Scientist: Which surface does this minibinder cover on its target, the NlpC/P60 domain-containing protein from Coxiella burnetii?

The target is: MMFRSDESAHSTEEDQAQCNENKAPYIIISWPELKIEQFLPTVDLPLVGRPFIYSVYDCYSLARDYYKKNFGIKLNDYDRPDFWWEKDANLYMENYKKEGFKEIPAKELRCGDLILMKINSPVPNHIAIYLGNGEILHHLELQPSKRENYREKWRKKSVLFLRHKEISG

The starting binder is: MRIVINFTWIHADDPNSREVMRLVRILEVLFERLKEVRAAADHDKELERMLEEIIIAILRRIERLVRRAKRAYLRRQRREQQ

Predicted complex (target, then binder):
Amino acid sequence: MMFRSDESAHSTEEDQAQCNENKAPYIIISWPELKIEQFLPTVDLPLVGRPFIYSVYDCYSLARDYYKKNFGIKLNDYDRPDFWWEKDANLYMENYKKEGFKEIPAKELRCGDLILMKINSPVPNHIAIYLGNGEILHHLELQPSKRENYREKWRKKSVLFLRHKEISG
Amino acid sequence: MRIVINFTWIHADDPNSREVMRLVRILEVLFERLKEVRAAADHDKELERMLEEIIIAILRRIERLVRRAKRAYLRRQRREQQ
């Protein structure tokens, strides 16, 4: 019997509802149907404690949501294939000026500025938001988004500091 | 078989979580390969059977690792509440 299911039929609506209730992305694998499905919460998630999922809840989407929530500034969403920095792409360096960011000296960092980092990458592949008082907000691979001290390990990986033209005053 | 991966449980410092994500990517490739084999005009029945066995083995491993990732998550959650 090729189309057996070990469970009663599950609907997309049920899976979406569970995803929303738990406020977390789900991946659901169905055999023998040969399906791998991704469900994303349709409810707002906080800026801190977000579950990570590639290309959707990542360092850039956090920055986008921070800017929308705190400044009313809409940053464009870019297609971000998994591990794009390993595939001859340089998404953040190619686009920050178009988004209205300019480079600033590290000593001039203030709340709301972005810090671009290289994490095991030949090009900048990570973004943190500087919160002031030596703290950053960022979303590292496969862990919840968090606030933490802008420690030496992160300062050493930092390669570019950016301020948006609409918050330059 | 239906495996649910709740990303609340996933953490980079948990080797179970990293292995789950690696195996899911492999499984994506194997699902597509199996579809191709089944659709081929010269249906290779032995290759189909071998792919199915590999897929089932990977599915059972993902299931075990997801349970372990969930337990690791629950332990982290208890520590944070103290």
């Amino acid at each position: 019997m090729m189309f057996r299911s070990d469970e009663s039929a599950h609907s997309t609506e049920e899976d979406q509802a569970q995803c929303n209730e738990n406020k977390a992305p789900y991946i659901i694998i169905s055999w023998p149907e040969l399906k791998i499905e991704q469900f994303l919460p349709t409810v707002d998630l906080p800026l801190v404690g977000r579950p990570f999922i590639y290309s959707v809840y990542d360092c850039y989407s956090l920055a986008r949501d921070y800017y929308k929530k705190n400044f009313g500034i809409k940053l464009n969403d870019y297609d971000r294939p998994d591990f794009w920095w390993e595939k001859d792409a340089n998404l953040y360096m190619e686009n920050y000026k178009k988004e209205g960011f300019k480079e600033i000296p590290a000593k001039e960092l203030r709340c709301g500025d972005l810090i671009l980092m290289k994490i095991n990458s030949p090009v900048p592949n990570h973004i943190a938001i500087y919160l002031g008082n030596g703290e950053i907000l960022h979303h590292l691979e496969l862990q919840p988004s968090k606030r933490e001290n802008y420690r030496e390990k992160w300062r050493k990986k930092s390669v570019l500091f950016l301020r948006h033209k609409e918050i330059s005053g | 078989m239906r495996i649910v991966i709740n990303f609340t449980w996933i953490h980079a410092d948990d080797p179970n979580s990293r292995e789950v994500m690696r195996l899911v990517r492999i499984l994506e490739v194997l699902f597509e390969r199996l579809k191709e084999v089944r659709a081929a005009a010269d249906h290779d029945k032995e290759l189909e059977r071998m792919l199915e066995e590999i897929i089932i083995a990977i599915l059972r491993r993902i299931e075990r690792l997801v349970r372990r990732a969930k337990r690791a998550y629950l332990r982290r959650q208890r520590r944070e509440q103290q």

Colleague: Mainly an exposed strand and its neighbours. The binder's first strand pairs with the target's backbone from Pro25 to Trp31, its two helices cover the target's Ile29, Trp31, Leu34 and Ile36, and a loop reaches the target's Leu142. All structures and outcomes here are computed predictions about the interface, not measurements.

Scientist: What does Ile5Met/Phe7Tyr/Ile56Glu do to the binder?

Colleague: It is predicted to boost binding. Tyr7, just past the strand, keeps phenylalanine's contacts, adds the target's Tyr26 and Pro51, and hydrogen-bonds to Gln38. Met5 still lies against the target's Ile27, and Glu56 against Trp31. The new hydroxyl plausibly helps, though the swaps aren't separated. This mutant becomes the baseline.

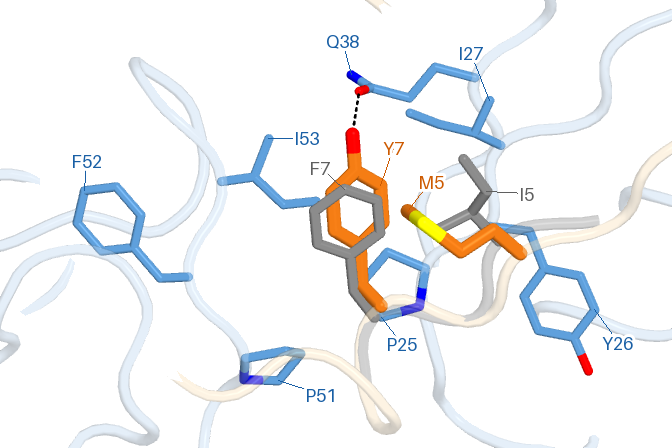
Phe7Tyr and Ile5Met near the target's Pro25, Ile27 and Gln38, with old side chains gray, new ones orange and target residues blue. The close-ups each come from a single predicted structure, whose polar contacts are dashed; only those that persist from model to model count as bonds in the text.

Scientist: And Met5Ile/Tyr7Arg/Glu56Ile?

Colleague: The modelled interaction gets weaker. Positions 5 and 56 revert with their contacts unchanged. Arg7 forms a salt bridge with the target's Asp82 but gives up Tyr26, Gln38, Pro51 and Ile53, while the binder's Ala12 loses Leu142. A charge pair seems a poor substitute for the ring.

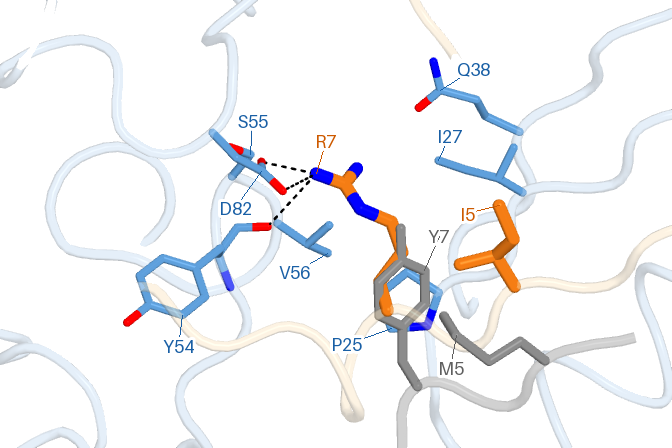
Tyr7Arg and Met5Ile with the target's Ile27, Gln38 and Asp82.

Scientist: How does Val4Thr/Leu27Trp/Glu52Arg fare?

Colleague: It is predicted to bind far worse. All three positions keep their partners, but the binder's Phe31 loses the target's Ile29 and Lys35. Bulky Trp27, nearby in the first helix, may crowd it, although the other swaps could contribute.

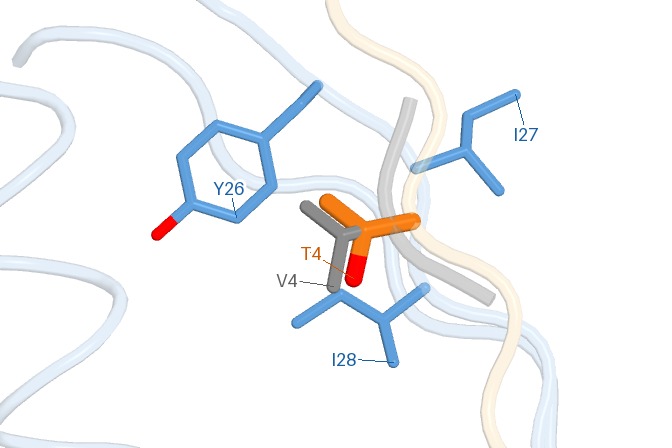
Val4Thr beside the target's Tyr26, Ile27 and Ile28.

Scientist: What about Arg2Gln/Leu34Tyr/Glu56Lys?

Colleague: Together they are predicted to be neutral. On the strand, Gln2 trades arginine's salt bridge with the target's Asp15 for a hydrogen bond to Ser30. Tyr34 and Lys56 stay against the target's Trp31, and the binder's Arg18 pairs with Glu141. Gains and losses may cancel.

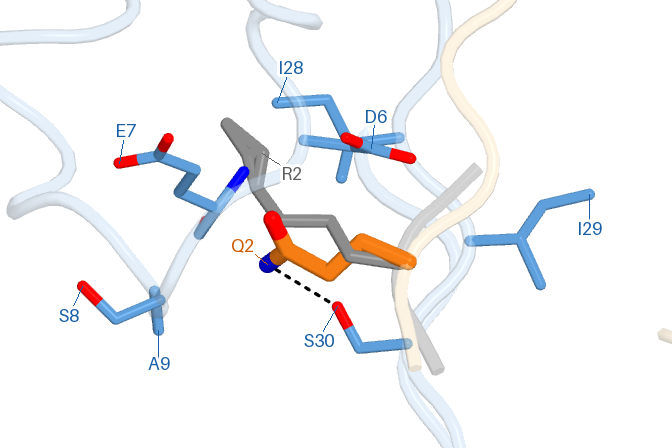
Arg2Gln near the target's Ile28, Ile29 and Ser30.

Scientist: Does Glu52Ile change anything?

Colleague: Predicted binding stays about level. Either side chain reaches the target's Trp31 from the second helix, so extra hydrophobicity apparently earns nothing here.

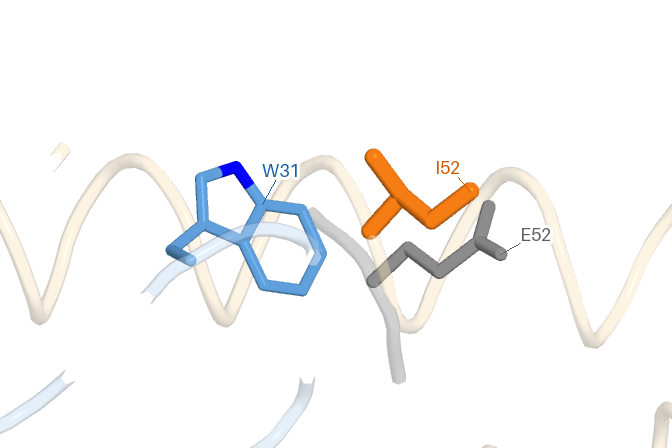
Glu52Ile beside the target's Trp31.

Scientist: And Met21Ile?

Colleague: This mutant is expected to be a stronger binder, and it becomes the baseline. In the first helix, methionine only grazes the target's Leu142, and isoleucine only grazes Tyr54. The contacts don't explain the gain, though a less flexible side chain might steady this region.

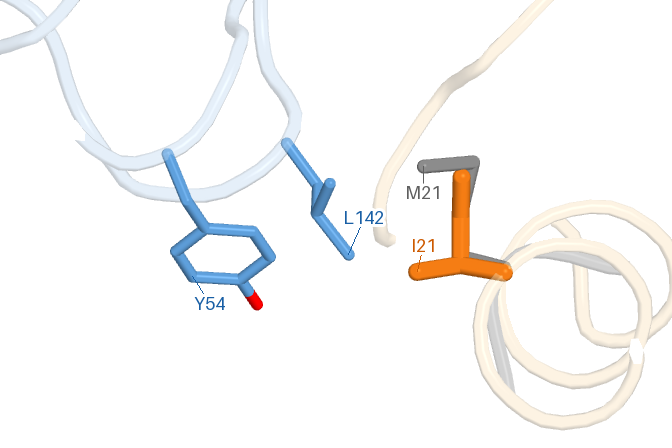
Met21Ile with the target's Tyr54 and Leu142.

Scientist: What happens with Arg18Pro?

Colleague: It is predicted to diminish binding. Both residues touch the target's Leu142, and the binder's His11 even gains Pro144. Proline may strain the first helix, or the lost charge near the target's Glu141 may matter.

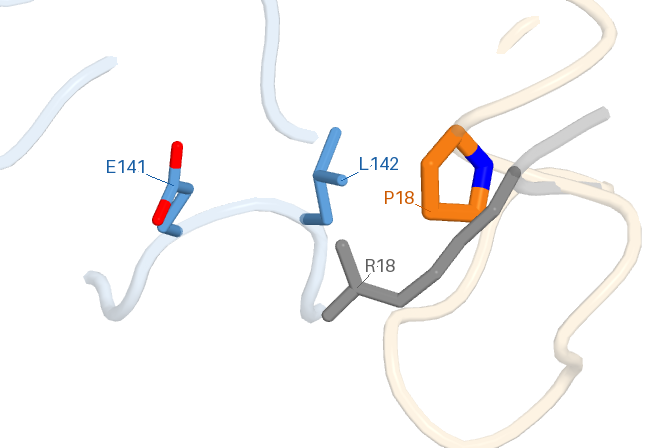
Arg18Pro beside the target's Glu141 and Leu142.

Scientist: How about Met1Phe/Tyr7Asn/Leu27Phe?

Colleague: The modelled interaction gets much weaker. Phe1 gains side-chain contact with the target's Trp31, but little Asn7 loses Tyr26, Ile27 and the bond to Gln38. Phe27 keeps leucine's partners, while the binder's Glu28 loses Ile36 and its Phe31 loses Ile29. Both an underfilled site and a crowded helix could be responsible.

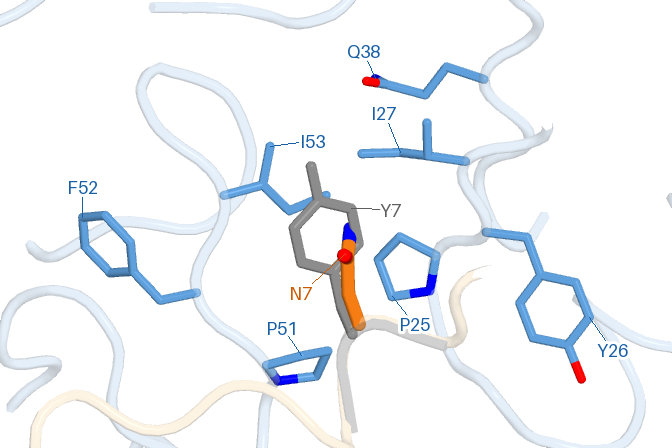
Tyr7Asn among the target's Pro25, Ile27, Gln38 and Ile53.

Scientist: And Tyr7Leu/Val24Ile/Glu52Ser?

Colleague: That set is predicted to be strongly deleterious. Ile24, in the first helix, meets the target's Ile27 and Ile29 more fully than valine, and Ser52 still touches Trp31. Leu7 is hydrophobic but misses the target's Tyr26 and cannot hydrogen-bond to Gln38, which may account for part of the drop.

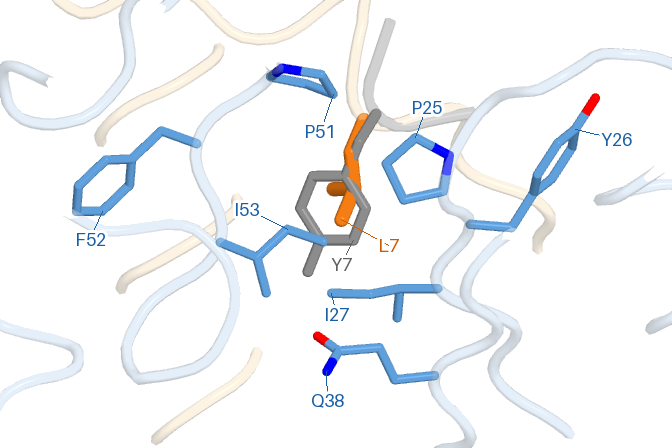
Tyr7Leu among the target's Pro25, Tyr26, Gln38 and Ile53.

Scientist: What does Leu34Met do?

Colleague: Little changes in predicted binding. This first-helix position keeps the target's own Leu34 but lets go of Trp31, a contact that seems dispensable, perhaps because other binder residues surround that ring.

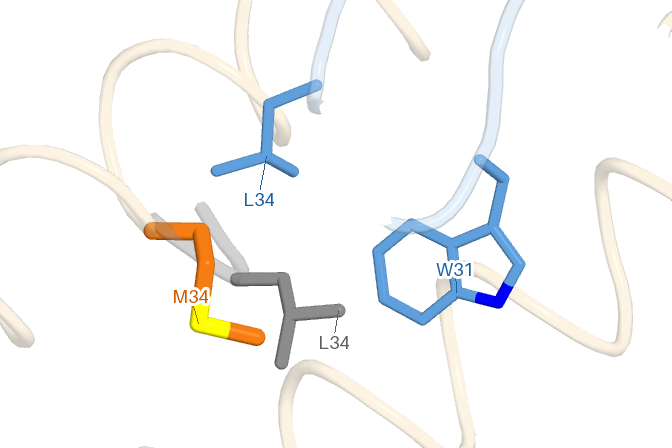
The binder's Leu34Met with the target's Trp31 and Leu34.

Scientist: And Ile62Leu?

Colleague: It is expected to bind about equally well. From the second helix, leucine only brushes the target's Ile29, where isoleucine sits snugly, and the binder's Leu27 loses Ile36. That modest loosening appears tolerable.

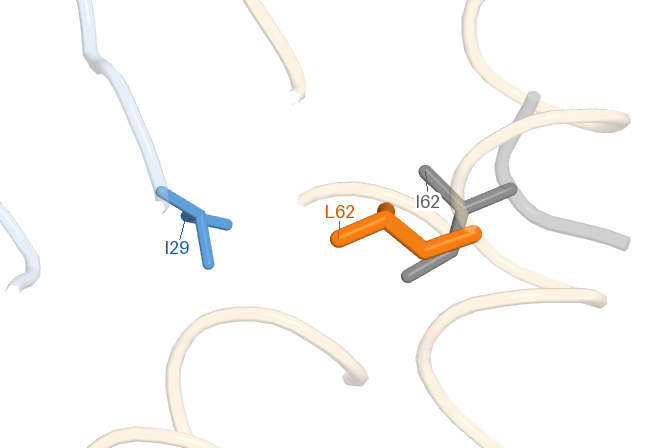
Ile62Leu beside the target's Ile29.

Scientist: What comes of Met1Ile/Asn6Leu/Tyr7Phe?

Colleague: This mutant is expected to be a weaker binder. Ile1 adds contact with the target's Trp31, Leu6 stays against Tyr26, and the binder's Val4 loses Ile28. Phe7 keeps the ring's contacts but lacks the bond to the target's Gln38. That suggests the hydroxyl matters, without isolating it.

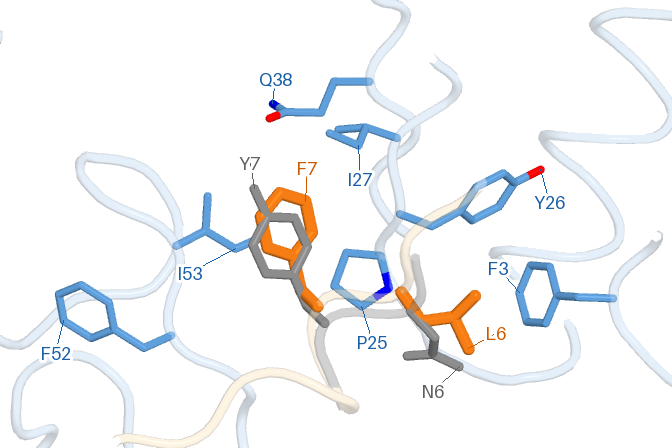
Tyr7Phe and Asn6Leu with the target's Tyr26, Ile27 and Gln38.

Scientist: How does His11Phe fare?

Colleague: It is predicted to diminish binding sharply. In the binder's loop, histidine lightly touches the target's Leu142, Gln143 and Pro144, whereas phenylalanine settles against Pro144. The contacts hardly explain so large a loss; histidine's polarity or smaller size may suit the loop's shape.

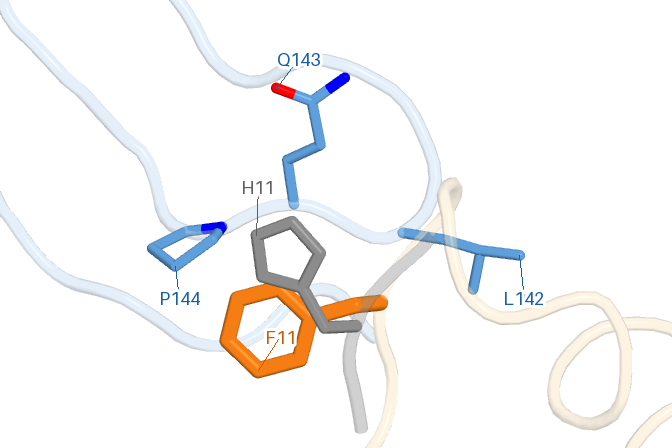
His11Phe with the target's Leu142, Gln143 and Pro144.

Scientist: And Met1Tyr/Ile3Asp/Leu27Ile?

Colleague: It is predicted to bind much worse. Tyr1 contacts the target's Arg4 and Trp31, and Asp3 forms a salt bridge with Arg4 while keeping the backbone pairing. However, the binder's Ile27 scarcely reaches the target's Ile29 and Ile36, and its Ile62 loses Ile29. Looser packing, plus a charge beside a hydrophobic patch, probably outweighs the gains.

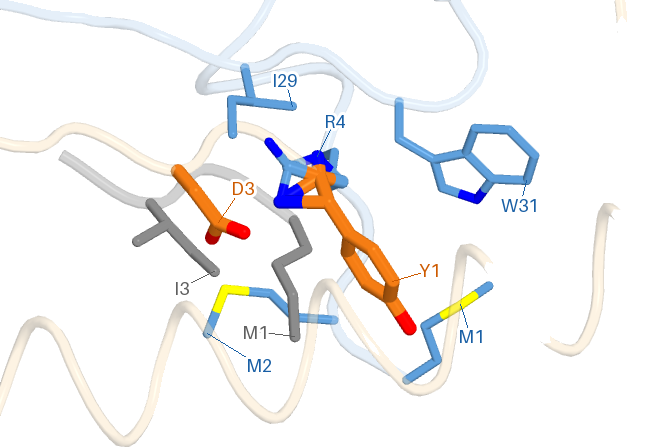
Met1Tyr and Ile3Asp with the target's Arg4, Ile29 and Trp31.

Scientist: What about Glu56Arg?

Colleague: The swap is predicted to be neutral. Arginine lies against the target's Trp31 as glutamate does, and added contacts elsewhere bring no clear benefit. The sign of the charge seems unimportant at this second-helix position.

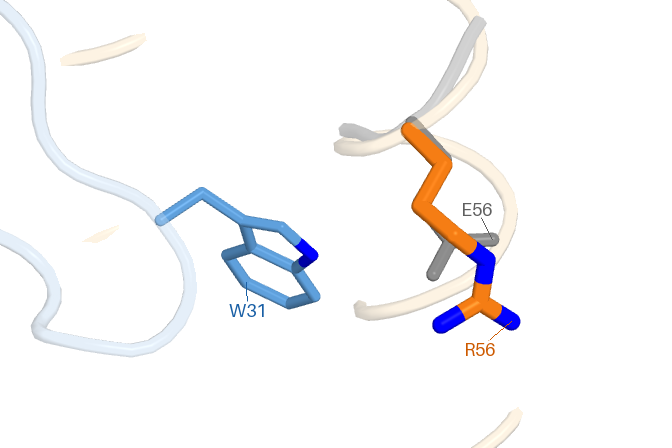
Glu56Arg beside the target's Trp31.

Scientist: And Ile55Leu?

Colleague: The modelled interaction is essentially unchanged. Leucine preserves the second helix's hydrophobic contact with the target's Trp31, so the exact branching appears not to matter.

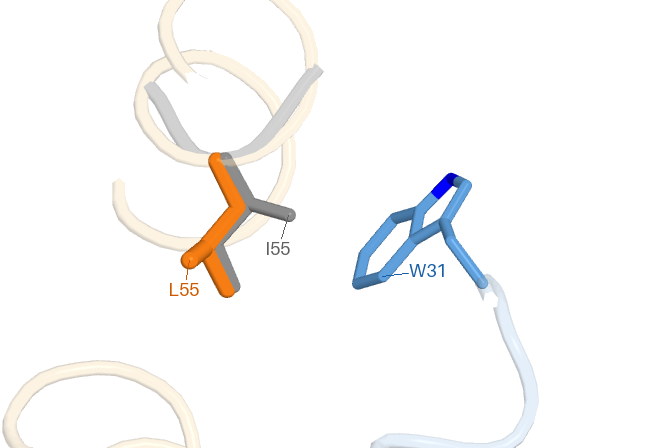
Ile55Leu beside the target's Trp31.

Scientist: What does His11Tyr/Phe31Tyr/Ile55Gln do?

Colleague: It is predicted to be severely deleterious, and no reliable bound arrangement emerges, so new contacts can't be described. In the baseline, the binder's Phe31 spans the target's Ile29, Trp31, Leu34, Lys35 and Ile36, and Ile55 touches Trp31. Polar groups may disrupt that patch, and Tyr11 resembles the costly Phe11, but the blame can't be divided.

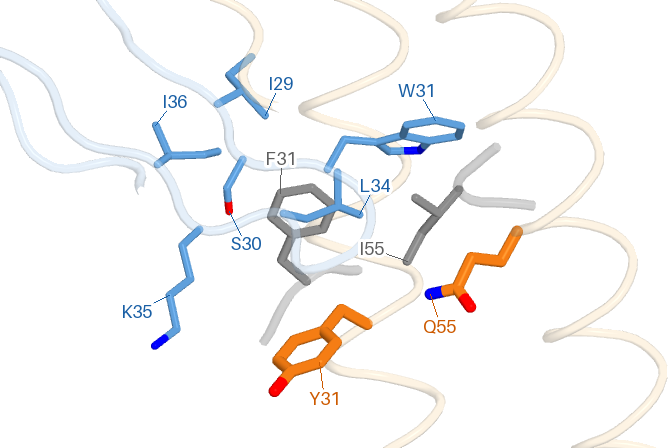
Phe31Tyr and Ile55Gln with the target's Ile29, Trp31, Leu34 and Ile36.

Scientist: Which design comes out best overall?

Colleague: The one carrying Ile5Met/Phe7Tyr/Met21Ile/Ile56Glu. It is predicted to bind far better than the start, with a confidently modelled interface.

Its sequence is: MRIVMNYTWIHADDPNSREVIRLVRILEVLFERLKEVRAAADHDKELERMLEEIIEAILRRIERLVRRAKRAYLRRQRREQQ

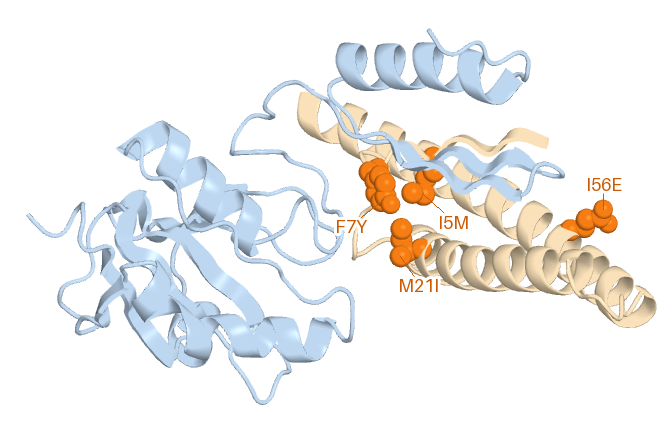
The final complex, with the target pale blue, the binder pale orange and side chains that differ from the start as orange spheres.

Scientist: So what does this target want from a binder?

Colleague: The predictions favor a strand whose positions 1, 3, 5 and 7 pair with the target's backbone, ending in a tyrosine that lies against Pro25, Tyr26, Ile27 and Ile53 and hydrogen-bonds to Gln38. They favor well-fitted hydrophobic side chains, the binder's Leu27 and Phe31, over the target's Ile29 and Ile36. Every mutant replacing the binder's Tyr7 or Leu27 is predicted to bind worse, though always with other swaps present.

Single swaps support the binder's His11, Arg18 and Ile21 near the target's Leu142 loop. Around the target's Trp31 there is more freedom: binder positions 34 and 55 accept similar hydrophobic residues, 52 takes glutamate or isoleucine, and 56 takes either charge. The predictions argue against phenylalanine at 11 and proline at 18 and, less directly, against reshaping position 27, adding polarity at 3, 31 or 55, or trading hydrophobic fit for a salt bridge.